# Mutating a Minibinder Against a C-Type Lectin Domain-Containing Protein

A phenylalanine at the very end of the target chain offered a binder two things at once: an aromatic ring to pack against and a backbone to hydrogen-bond with. The target was a C-type lectin domain-containing protein from Bruchini, and the starting design was a three-helix minibinder of 78 residues.

Target sequence: MLVYILIFTFILGGRGAPTFSKDGNYGPMVPLVVNGSNMYYFGLIHTGTAVQAEAFCRKHNMDLISIETPEEHAFIEESLLNYMDLNDRHDTCVWTSGRRYDGGNKWIWGATGNPIHYTNWRAGQPDNQQKVENCLELTHLVDSGQIKWSDVPCDYKARYFICEYNNNTLDF

Starting binder sequence: NLEKMLIVVEYFANASKTLKKFKKNPDDVTIEEVEEALAQLDEIEEIAKGFSELHREIILENVEYFRERLEAVLAALQ

The terminal phenylalanine, target F172, met binder M5, F51, S52 and H55. Binder helices 1 and 3 also lay against the target's P28–V34 segment and its N-terminal helix. Nothing was measured experimentally; all structures and binding outcomes were computed.

## 1. F51L and I58R

The predicted verdict on the F51L, I58R variant was an impaired binder. In the starting design, loop residue F51 had rested on target F172, and I58 in helix 3 on target M29 and Y41. The variant could not be placed reliably, so its contacts were unknown. A lost ring or a charge on a nonpolar patch could each have been responsible. The starting design remained the running best.

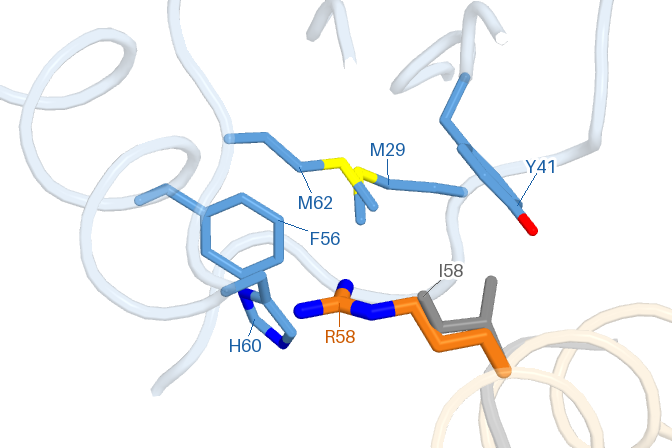
I58R, with the variant laid onto the earlier pose, showing the old side chain in gray, the new one in orange, and target residues including M29, Y41 and H60 in blue. Here and below, any dashes link polar atoms that lie close in one sampled model; a bond that most other predictions lack is treated as absent in the text.

## 2. M5I and H55I

When it came to M5I with H55I, predicted binding got worse. M5 in helix 1 had touched target M39 and F172, while H55 in helix 3 had hydrogen-bonded to target Y41 and nestled among Y41, Y165 and F172. No dependable pose emerged. Isoleucine supplies neither methionine's reach nor histidine's hydrogen bond, so either mutation might have hurt.

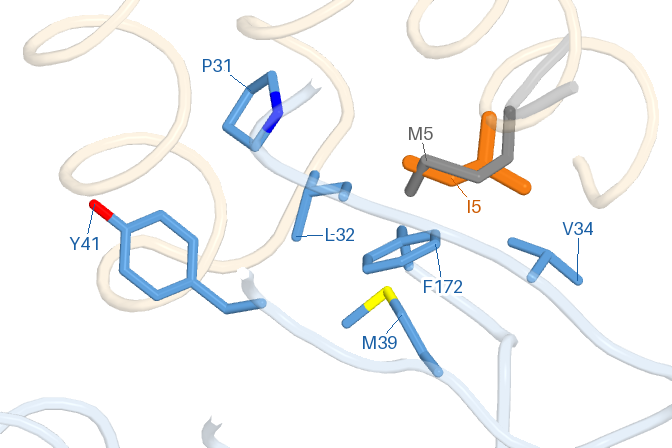
M5I near target P31, M39 and F172.

## 3. L2F and E68D

Computed binding after L2F and E68D was about unchanged. In helix 1, F2 kept leucine's contact with target V34 and also reached L170. In helix 3, the shorter D68 only grazed target F10, against which glutamate had packed. A gain and a loss may have cancelled, or neither mattered much. The pair was not kept.

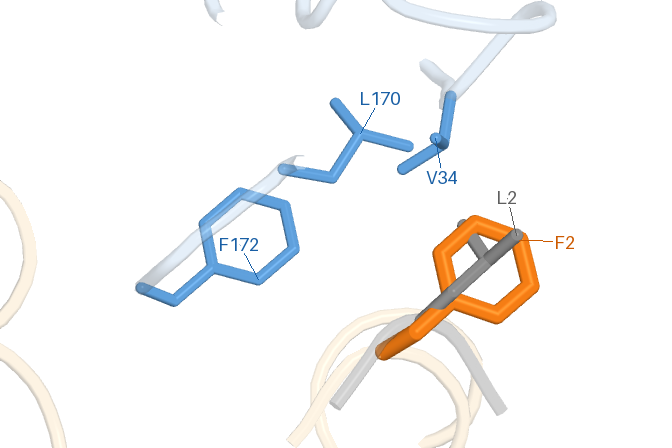
L2F beside target V34, L170 and F172.

## 4. A48V and N62A

In terms of predicted binding, A48V with N62A made the binder far superior to the running best. Position 48 in helix 2 had no stable target contact before or after. N62 in helix 3 had lain against target P28, M29 and V30 and hydrogen-bonded to the M29 backbone; alanine merely brushed them. Binder K20 and F66 gained packing against target Y83.

Removing a polar amide from a nonpolar stretch may have let the helix settle better, although valine could also have helped within the binder. Both mutations were carried forward.

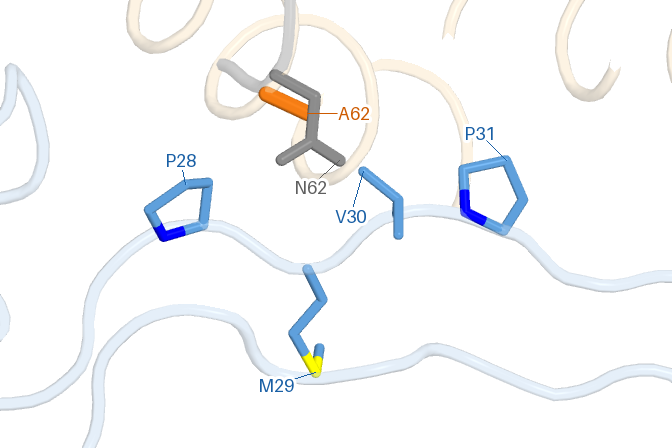
N62A facing target P28, M29, V30 and P31.

## 5. V63I

For the V63I variant, the computed verdict was an improved binder. Neither side chain at this helix 3 position steadily touched the target. Elsewhere, binder L6, V9 and A13 gained contacts with target V34, L32 and N82, respectively, while binder L19, K20 and F66 lost some packing. The extra carbon presumably acted indirectly, by adjusting how the helices fitted together. V63I joined the running best.

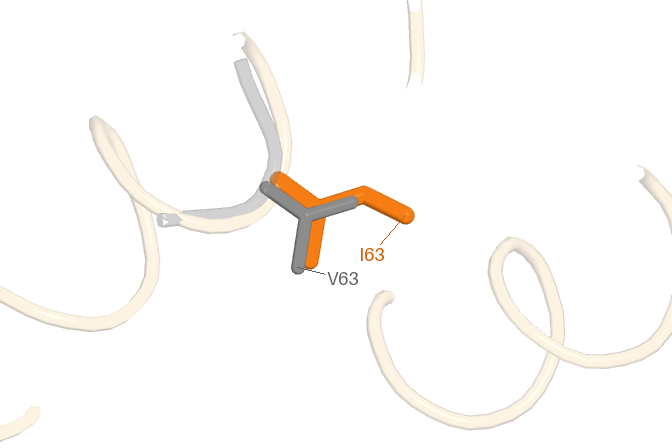
V63I, with no target residue near enough to be drawn.

## 6. V9N

With V9N, modelled binding got much worse. V9 in helix 1 had packed against target P31, L32 and V33. Asparagine only skimmed these and target Y83, and binder L2 and L6 lost hold of target V34. This nonpolar strand probably could not compensate an amide for the water it had to shed.

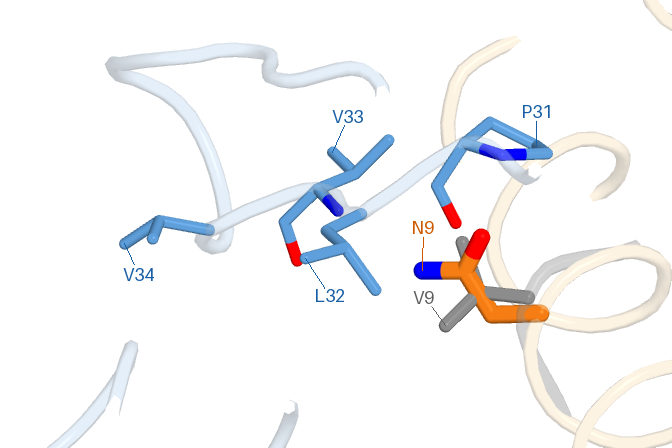
V9N against target P31, L32, V33 and V34.

## 7. V8W and S52L

Predicted binding after V8W and S52L was sharply reduced. V8 in helix 1 had lightly touched target P31, but tryptophan found no lasting contact. Loop residue S52 had formed a backbone-to-backbone hydrogen bond with target F172; leucine instead leaned on target D171. The pose shifted, and binder A13 lost its backbone hydrogen bond to target Y83. Added bulk at either position may have displaced the binder.

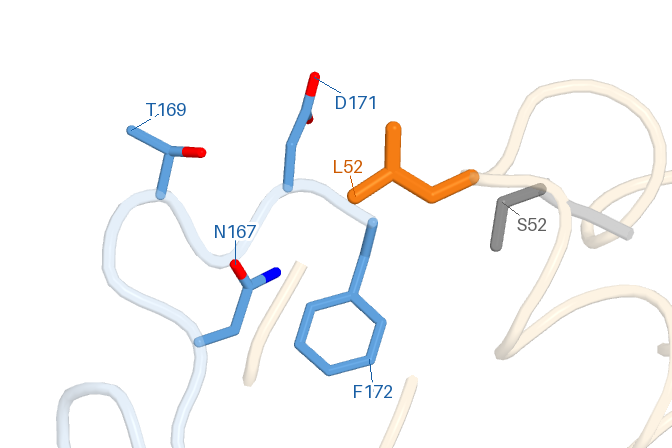
S52L near target T169, D171 and F172.

## 8. F66L and A76S

F66L with A76S, both in helix 3, was expected to make the binder inferior to the running best. F66 had rested against target L44 and Y83, and leucine held neither. A76 had contacted target Y4 and I7, whereas serine scarcely reached I7. Lost aromatic packing was a plausible cause, but the polar serine could not be excluded.

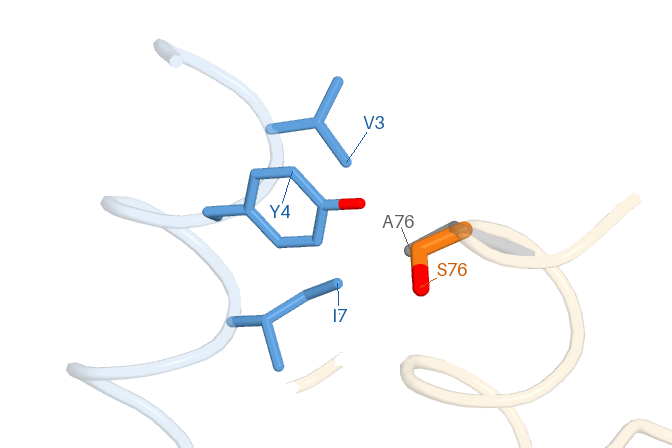
A76S beside target V3, Y4 and I7.

## 9. K23R

The K23R variant was predicted to be a roughly equivalent binder. K23 in helix 1 had lain along target F8 and L12. Arginine kept L12, exchanged F8 for target N87, and hydrogen-bonded to the target backbone at D85 and N87. The new bonds apparently brought no net benefit, perhaps because water could satisfy the same groups. Lysine stayed.

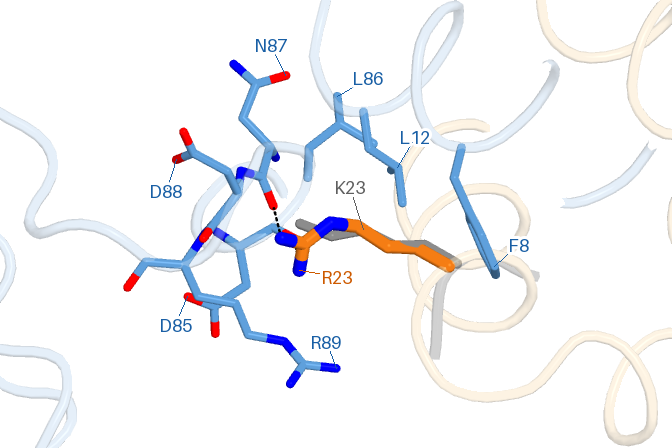
K23R among target F8, L12, D85 and N87.

## 10. A62R and A76E

When it came to A62R with A76E, computed binding got far worse. In helix 3, R62 pressed on target V30, which alanine had only brushed, while E76 gave up target Y4 and I7. The binder shifted, separating its M5 from target P31 and its V9 from target V33. Crowding at position 62 would fit the earlier result with alanine, but a charge beside the target's nonpolar helix could also have contributed.

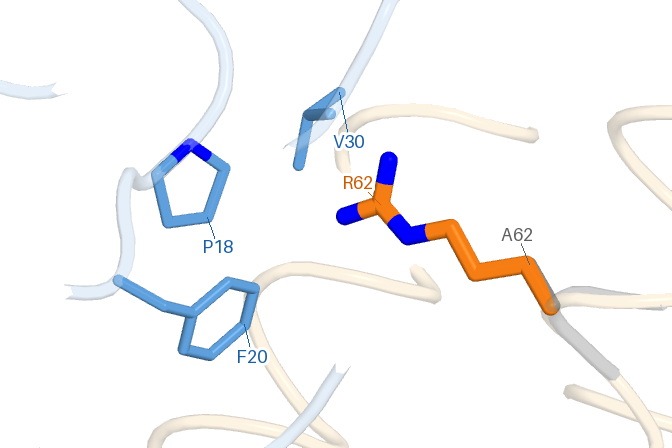
A62R near target P18, F20 and V30, with the old binder laid onto the new pose.

## 11. L19F and A76Y

Modelled binding after L19F and A76Y was essentially unchanged. L19 in helix 1 had made glancing contact with target I11, and A76 had met target Y4 and I7. Neither new ring engaged the target consistently, suggesting that the old contacts were dispensable. Neither mutation was retained.

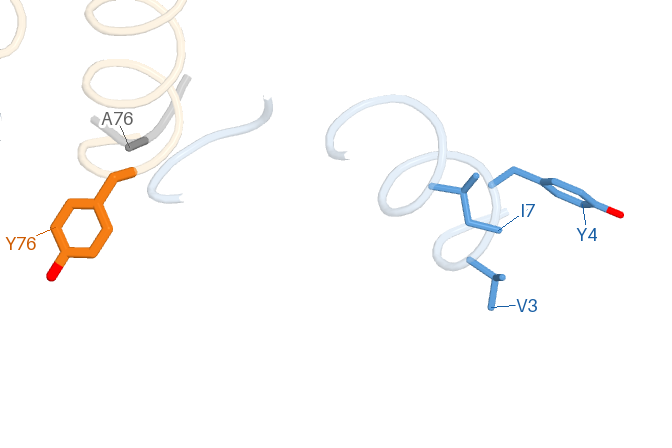
A76Y with target V3, Y4 and I7.

## 12. H55F

In terms of predicted binding, H55F left the binder inferior to the running best. Phenylalanine preserved the packing against target Y41, Y165 and F172 but could not hydrogen-bond to Y41. Because this mutation came alone, it suggested that histidine's polar ring nitrogen mattered, although contacts elsewhere changed too.

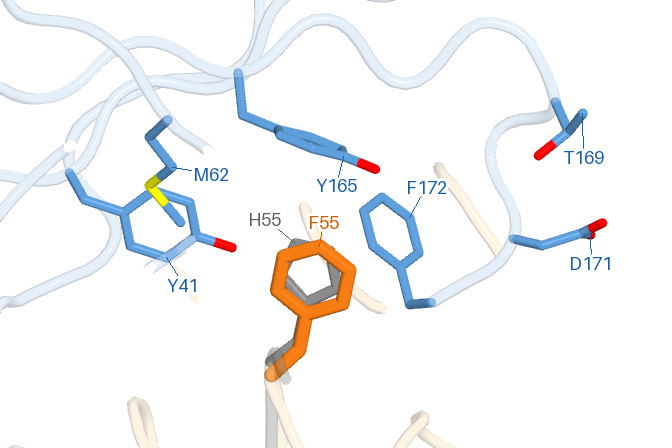
H55F among target Y41, Y165 and F172.

## 13. H55Y and F66L

The computed verdict on the H55Y, F66L variant was a severely impaired binder. Tyrosine stayed against target Y41, Y165 and F172, yet its hydroxyl did not replace the bond to Y41. L66 again lost target L44 and Y83. The two losses may have compounded, though their shares could not be separated.

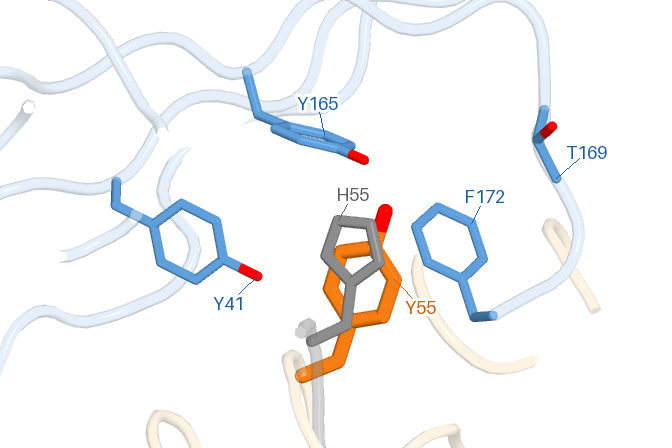
H55Y among target Y41, Y165, T169 and F172.

## 14. M5L and T18I

With M5L and T18I, both in helix 1, predicted binding got much worse. Leucine retained methionine's contacts with target P31, M39 and F172 and added V33, while position 18 had no stable target contact either way. These local contacts did not explain the result. Nearby, however, binder L2 and L6 lost target V34, and binder V9 lost target L32, so a branched side chain at either site may have disturbed the helix's fit.

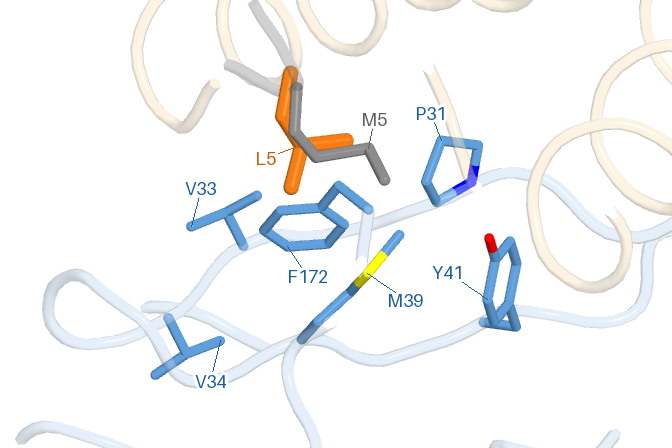
M5L near target P31, V33, M39 and F172.

## 15. P26I

Expected binding after P26I was about the same. Proline and isoleucine at this loop position both packed against target Y4. Binder F22 and A76 lost their contacts with that tyrosine at no evident cost, suggesting a tolerant edge of the interface. The mutation was not adopted.

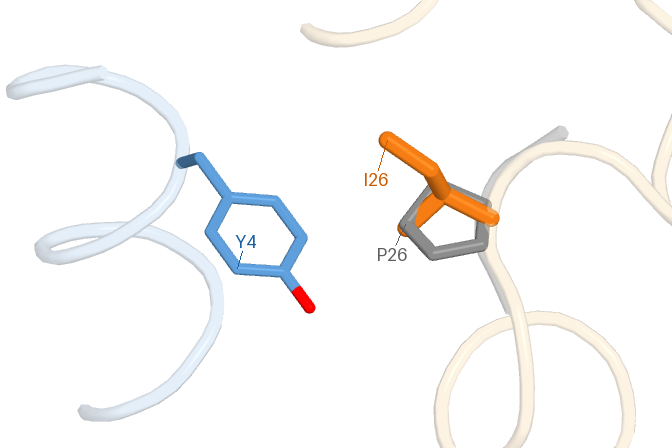
P26I beside target Y4.

## What the target wanted from a binder

The best design overall was variant 5, carrying A48V, N62A and V63I. It had a confidently modelled interface and was predicted to bind far better than the starting design.

Final binder sequence: NLEKMLIVVEYFANASKTLKKFKKNPDDVTIEEVEEALAQLDEIEEIVKGFSELHREIILEAIEYFRERLEAVLAALQ

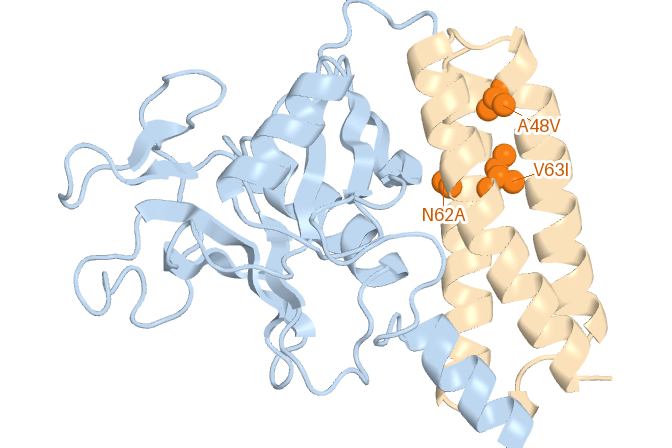
The final complex, with the target in pale blue, the binder in pale orange, and the side chains changed by A48V, N62A and V63I as orange spheres.

The predictions favored a nonpolar helix 1 face against target P31–V34, with valine rather than a polar amide at binder position 9. At binder position 55, they favored histidine, which both packed among the target's aromatic rings and bonded to Y41. Paired mutations gave less direct support for keeping the binder's flexible M5, aromatic F51 and small S52 around target F172, nonpolar I58 against target M29 and Y41, and aromatic F66 against target L44 and Y83.

The predictions also favored a small alanine at binder position 62, together with V48 and I63 away from the interface. Variants placing charge at binder position 58 or 62, or bulk at 8 and 52, fared worse, while larger side chains at 2, 19, 23 and 26 brought no predicted gain.